Q: A phenylalanine sits among the helices at this site on endoribonuclease YbeY from the Parcubacteria group. What does such a surface want from a nanobody?

The target is: MRTRSVEVRNTTRTKFPRIPFESIARKILGSHYELSLVICGDARARSLNRKYRKKGYATNVLSFPLTKNDGEIFLNMRAAEREAKKYNVSLRTRLMFLFIHACLHLKGVRHGPKMELLEQKTLKQFI

The starting nanobody, numbered sequentially along its chain, is: EVQLVESGGGVVQPGGSLRLSCAASGFTIEYYATAWYRQAAGIERELIASITFEDNTNYVDSVKGRFTISRDNSENTMYLQMNSLRAEDTGLYYCARLNSLTHEAAYWGQGTLVTVSS

A model of the two together, with the target as the first chain:
């Protein structure tokens, strides 16, 4: 029995646009996947990126498969804001894209044409 | 397979106009960010105009007000309308499909030559 599949924790002082995280995660990962989503800023993203990927920059999104049906995503709000401005897309669209991207990683999809196709198909369904 | 084919290049006088086309196949242009790049002799390709899947446009300062990027999704084609052409606009013009994550050019056309001379 389960009552929800995505637990969202916003650790920033910034409100973010309404995003259908549950519906997206259910579509990509299925209804039995338990996902923790942490909305964070540059400091947390940099710290995690250094610890787990040995990179010193504040990345936009990190995903951690914990078990076959359990995982965690850290979504850097500050990076998403900068990228939305840089790429001239809405913040909502960029956040949705990054979340979809992270979910596909948790599902085991590798970077490449297949991932790109799935990203755009999914994004279109929720815009 | 992803293909991009530019057309519409040619020789034009200063102050003239030209419209470039980029016919896309193997993907639906509507769902991707795409862009025009320009390469003058001896210089690296430079991004000059881009359009997102939300139809937001961006231009470098040297072409703002003179060039217009657009697309016709029913024809799966992107365009660059170039007005008030100058000698420094001479070069090889490429269209590209941008990577959705990084917005770096991932797929390129062959280029079409634009020569602005009297």
């Amino acid at each position: 029995m389960r009552t929800r599949s995505v637990e969202v924790r916003n650790t920033t002082r910034t409100k973010f646009p309404r995003i259908p995280f549950e519906s997206i995660a259910r579509k990509i990962l299925g209804s039995h996947y338990e996902l923790s989503l942490v909305i964070c800023g540059d400091a947390r993203a940099r710290s995690l990126n250094r610890k787990y990927r040995k990179k010193g920059y504040a990345t936009n999104v990190l995903s951690f498969p914990l078990t076959k049906n359990d995982g965690e995503i850290f979504l850097n709000m500050r990076a998403a804001e900068r990228e939305a401005k840089k790429y001239n897309v809405s913040l909502r669209t960029r956040l949705m894209f990054l979340f979809i991207h992270a979910c596909l990683h948790l599902k085991g999809v590798r970077h490449g044409p297949k991932m790109e196709l799935l990203e755009q198909k999914t994004l279109k369904q929720f815009i | 397979e992803v293909q991009l084919v530019e057309s519409g290049g040619g020789v034009v006088q200063p102050g003239g106009s030209l419209r470039l086309s980029c016919a896309a196949s193997g993907f639906t242009i509507e769902y991707y960010a795409t862009a025009w790049y320009r390469q003058a002799a001896g210089i690296e390709r430079e991004l000059i105009a881009s359009i997102t899947f939300e139809d937001n446009t961006n231009y470098v300062d040297s072409v703002k007000g003179r060039f217009t990027i657009s697309r016709d999704n029913s024809e799966n084609t992107m365009y660059l309308q170039m007005n008030s052409l100058r000698a420094e606009d001479t070069g090889l013009y490429y269209c590209a499909r941008l990577n959705s994550l990084t917005h770096e050019a991932a797929y390129w056309g062959q280029g079409t030559l634009v020569t602005v001379s009297s």

A: Each mutant is compared with the incumbent, the best design so far, and all changes are in the binder. Every structure and binding verdict here is computed, not measured.

Q: Binder Y32 rests against target Q120, and the backbone of binder T102 hydrogen-bonds to target Y87. If the incumbent acquires Y32→T/T102→E, which way does binding move?

A: Downward, the prediction says. No reliable pose emerges. Threonine may be too short to replace the ring, or the new charge may be unwelcome.

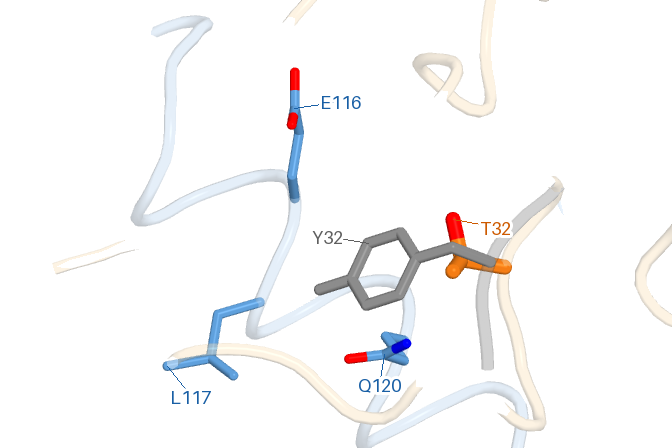
Y32→T near target E116, L117 and Q120, with the old side chain gray, the new one orange and target residues blue. Dashes in these pictures mark polar contacts in a single prediction; the text goes by what most predictions agree on, which may be fewer bonds.

Q: Binder N99 grazes target E116, while binder L101 lies against target F97 and H101 and bonds through its backbone to target R94. True or false: N99→T/L101→T weakens binding.

A: True, predicted binding is far weaker, and the pose is uncertain. Losing leucine's hydrophobic cover over two rings is a plausible cause, though the changes come together.

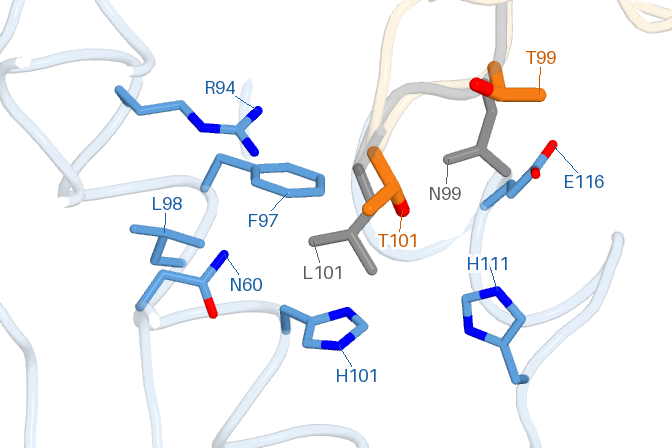
N99→T/L101→T near target R94, F97, H101 and E116.

Q: Binder E54 touches and hydrogen-bonds to target T93, and binder H103 leans on target Y87. Would E54→D/H103→F hurt?

A: Yes, it's predicted to hurt. The new contacts are unresolved. Aspartate may fall short of the threonine, and phenylalanine lacks histidine's polar atoms, so either could be responsible.

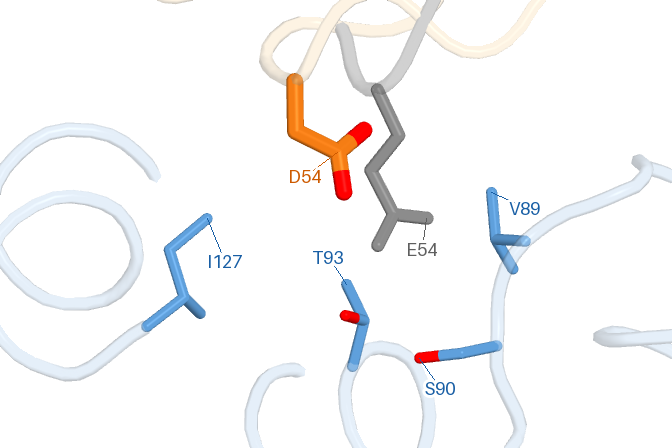
E54→D near target V89, S90, T93 and I127.

Q: In CDR2, T52 meets target V89, and N56 hydrogen-bonds to the backbone of target N88. Is T52→V/N56→M harmful or helpful?

A: Harmful, by the prediction, with no dependable pose. Both changes remove polar groups, which probably suits a loop with exposed backbone poorly.

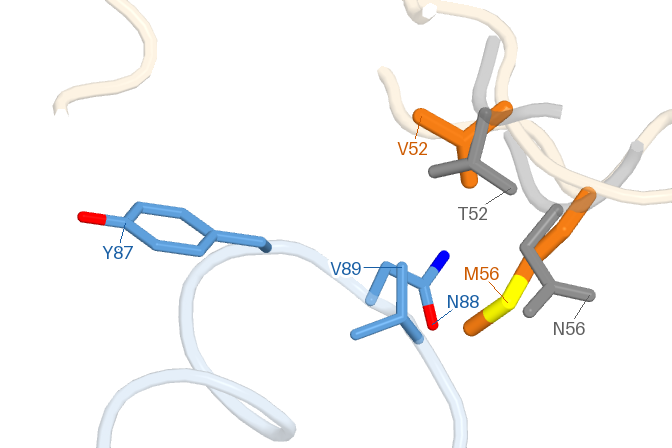
T52→V/N56→M, laid onto the incumbent's pose, near target Y87, N88 and V89.

Q: Binder N99 only brushes target E116. Is the binder worse after N99→S?

A: No, it is expected to bind about the same, so the start stays. Serine makes no lasting contact, while binder T52 now touches target N88. The asparagine apparently contributes little.

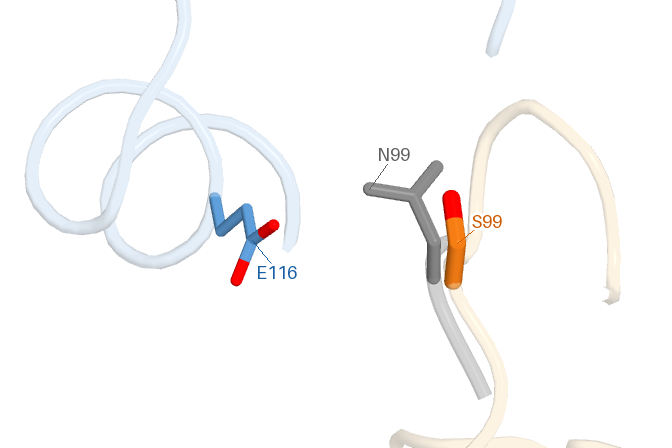
N99→S near target E116.

Q: Binder T52 sits against target V89. Where would T52→N move binding?

A: Probably nowhere; the prediction stays flat. Asparagine keeps that contact and hydrogen-bonds to the backbones of target Y87 and N88, while binder E54 reaches target V89. The new bonds may merely repay the cost of shedding water. The change is not kept.

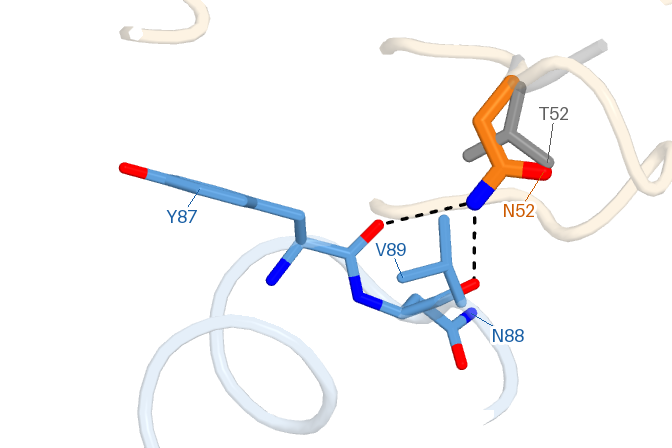
T52→N near target Y87, N88 and V89.

Q: The backbones of binder T57 and S100 bond to target N88 and R94, respectively. The serine also touches target F97 and hydrogen-bonds to target Q120. True or false: T57→L/S100→Y weakens binding.

A: True, it is modelled to bind less well. Its placement is unclear, but tyrosine may be too bulky for the serine's space.

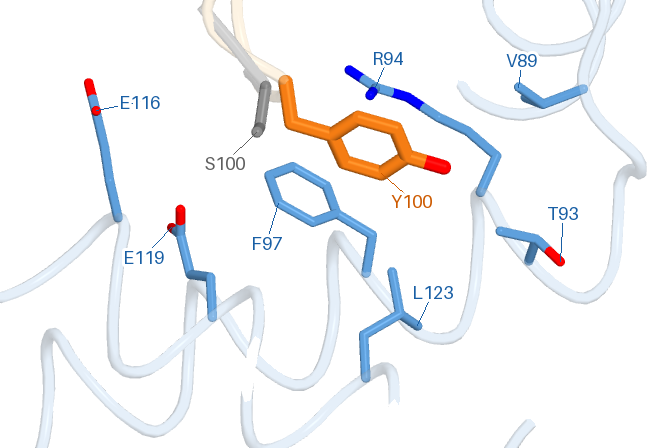
S100→Y near target T93, R94, F97, E116 and L123.

Q: Binder H103 contacts target Y87. Would H103→D hurt?

A: Yes, it's predicted to hurt badly. No trustworthy pose remains to explain why. A negative charge may be costly to shield from water against that aromatic ring.

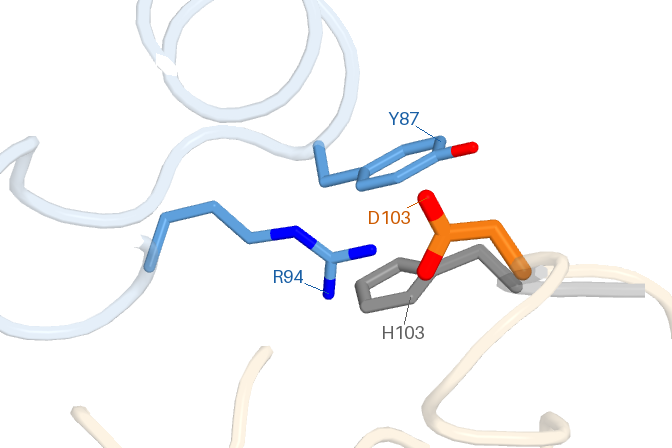
H103→D, laid onto the incumbent's pose, near target Y87 and R94.

Q: F53, in CDR2, nestles against target T93, L123 and I127. Is F53→I harmful or helpful?

A: Helpful, according to the prediction, and this mutant becomes the incumbent. Isoleucine contacts target L123, K124 and I127, with a backbone hydrogen bond to that lysine. Binder Y32 and S100 also gain contact with target E116. A smaller hydrophobic side chain may let the whole binder settle closer to the helix.

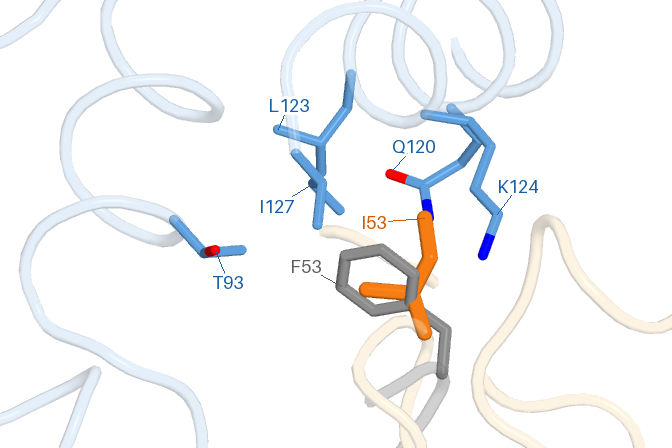
F53→I near target T93, L123, K124 and I127.

Q: S100, in CDR3, now touches target F97, E116 and Q120, hydrogen-bonding to the last two and, through its backbone, to target R94. Is the binder worse after S100→P?

A: No, it is predicted to bind better, and proline is carried forward. The packing and the bond to target R94 survive, though the other hydrogen bonds go. Proline's compact, nonpolar ring may suit target F97 and stiffen the loop without tyrosine's bulk.

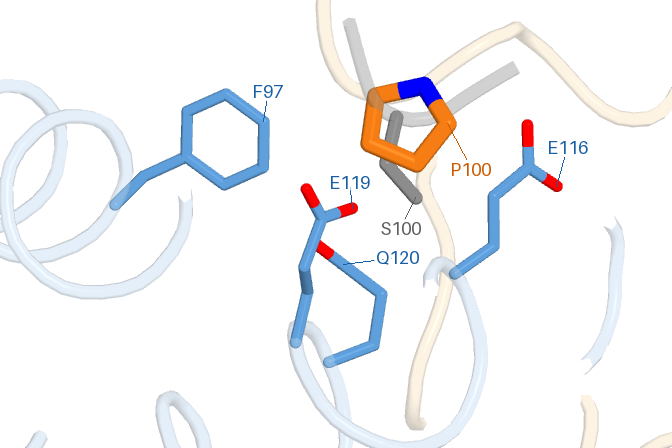
S100→P near target F97, E116, E119 and Q120.

Q: Next door, binder L101 presses on target F97, its backbone bonded to target R94. Which way would L101→V move binding?

A: Downward in the model, so leucine stays. Valine loses both contacts and makes a backbone bond to target Y87 instead. Like threonine earlier, it is short and branches near the backbone, so it probably lacks the reach.

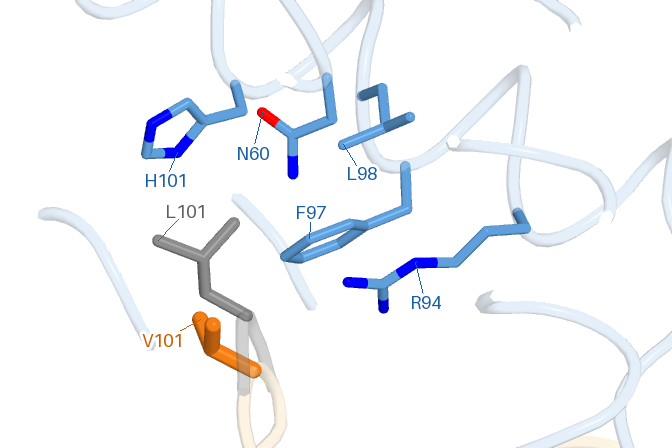
L101→V near target R94, F97 and H101.

Q: Binder E30 lies against target K124, and binder H103 against target Y87. True or false: E30→S/H103→N weakens binding.

A: False; predicted binding improves, and both changes are kept. Serine only skims the lysine, while asparagine retains the tyrosine contact. These contacts don't explain the gain, and neither change can claim it alone. Still, asparagine resembles an uncharged aspartate, which suggests that charge is aspartate's problem here.

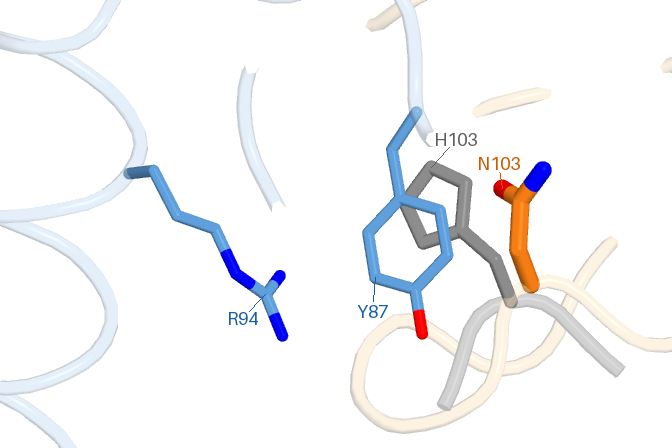
H103→N near target Y87 and R94.

Q: Y32, in CDR1, touches target E116 and Q120, and binder N58 hardly reaches target N88. Would Y32→F/N58→S hurt?

A: No, it's expected to help, and the pair joins the incumbent. Phenylalanine keeps both contacts and adds target L117, while serine remains marginal. Dropping the hydroxyl may fit the ring better to that leucine, although the effect isn't isolated.

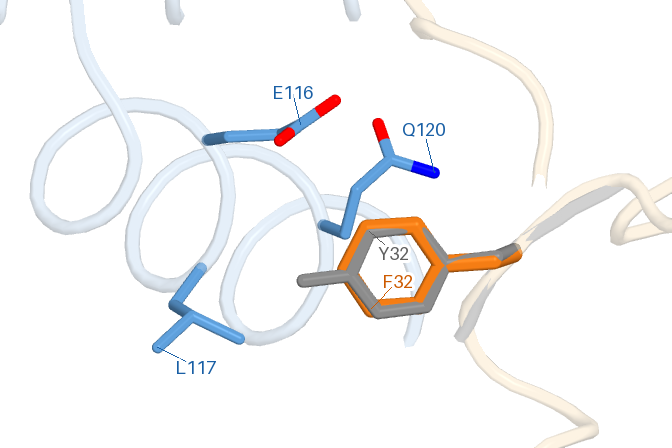
Y32→F near target E116, L117 and Q120.

Q: Binder T57 bonds through its backbone to target N88. Is T57→L alone harmful or helpful?

A: Neither, as computed, so threonine stays. The bond persists, as it needs no particular side chain, and binder Y31 gains packing against target Q120. This points to tyrosine as the trouble in T57→L/S100→Y, albeit in a different background.

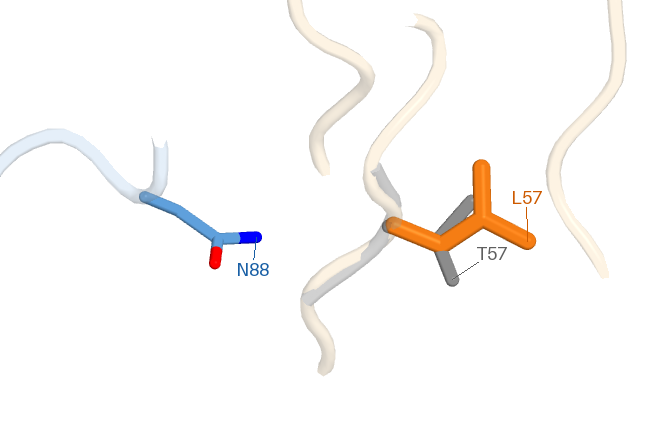
T57→L near target N88.

Q: Binder F32 covers target E116, L117 and Q120, whereas binder L98 has no stable target contact. Is the binder worse after F32→G/L98→N?

A: Yes, it is predicted to bind worse. Glycine scarcely meets target Q120, and asparagine still finds no steady partner on the target. Binder Y107 gains a hydrogen bond to target E116, but binder Y31 and T57 lose their backbone bonds to target Q120 and N88. Losing the ring probably costs packing, though the other change may also unsettle CDR3.

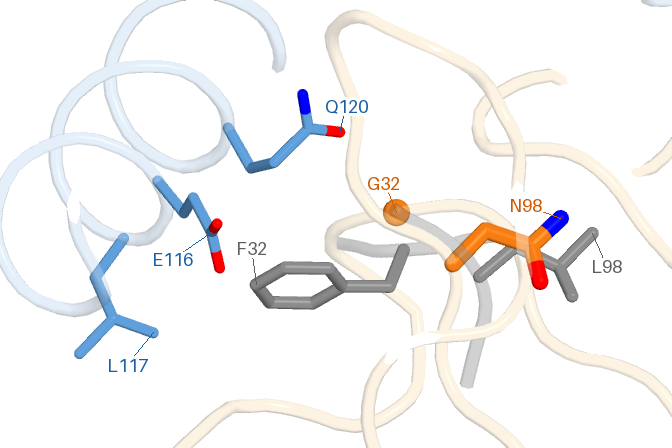
F32→G/L98→N near target E116, L117 and Q120.

Q: Which design comes out best overall?

A: The incumbent carrying E30→S/Y32→F/F53→I/N58→S/S100→P/H103→N. It is predicted to bind far better than the start, with a confidently modelled interface.

Its sequence is: EVQLVESGGGVVQPGGSLRLSCAASGFTISYFATAWYRQAAGIERELIASITIEDNTSYVDSVKGRFTISRDNSENTMYLQMNSLRAEDTGLYYCARLNPLTNEAAYWGQGTLVTVSS

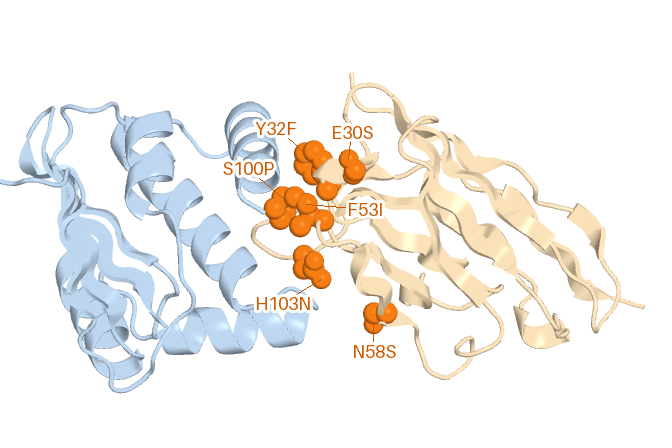
The whole final complex, with the target pale blue, the binder pale orange and side chains that differ from the start as orange spheres.

Q: So what does this target want from a binder?

A: The predictions favor well-fitted hydrophobic side chains against the helices. Binder P100 and L101 cover target F97 while their backbones bond to target R94. An aromatic ring at binder position 32 lies along target E116, L117 and Q120, and isoleucine at 53 meets target L123, K124 and I127.

Around these, they favor polar partners: binder R97 in a salt bridge with target E116, binder E54 bonded to target S90 and T93, binder T52 and N56 along the loop at target N88, and a neutral polar residue at 103 against target Y87.

They disfavor aspartate at binder position 103 and short branched residues at 101. Less certainly, since the evidence comes from paired changes, they also disfavor bulk at 100, losing the ring at 32, and making both 52 and 56 nonpolar. Extra hydrogen bonds alone do not ensure better predicted binding.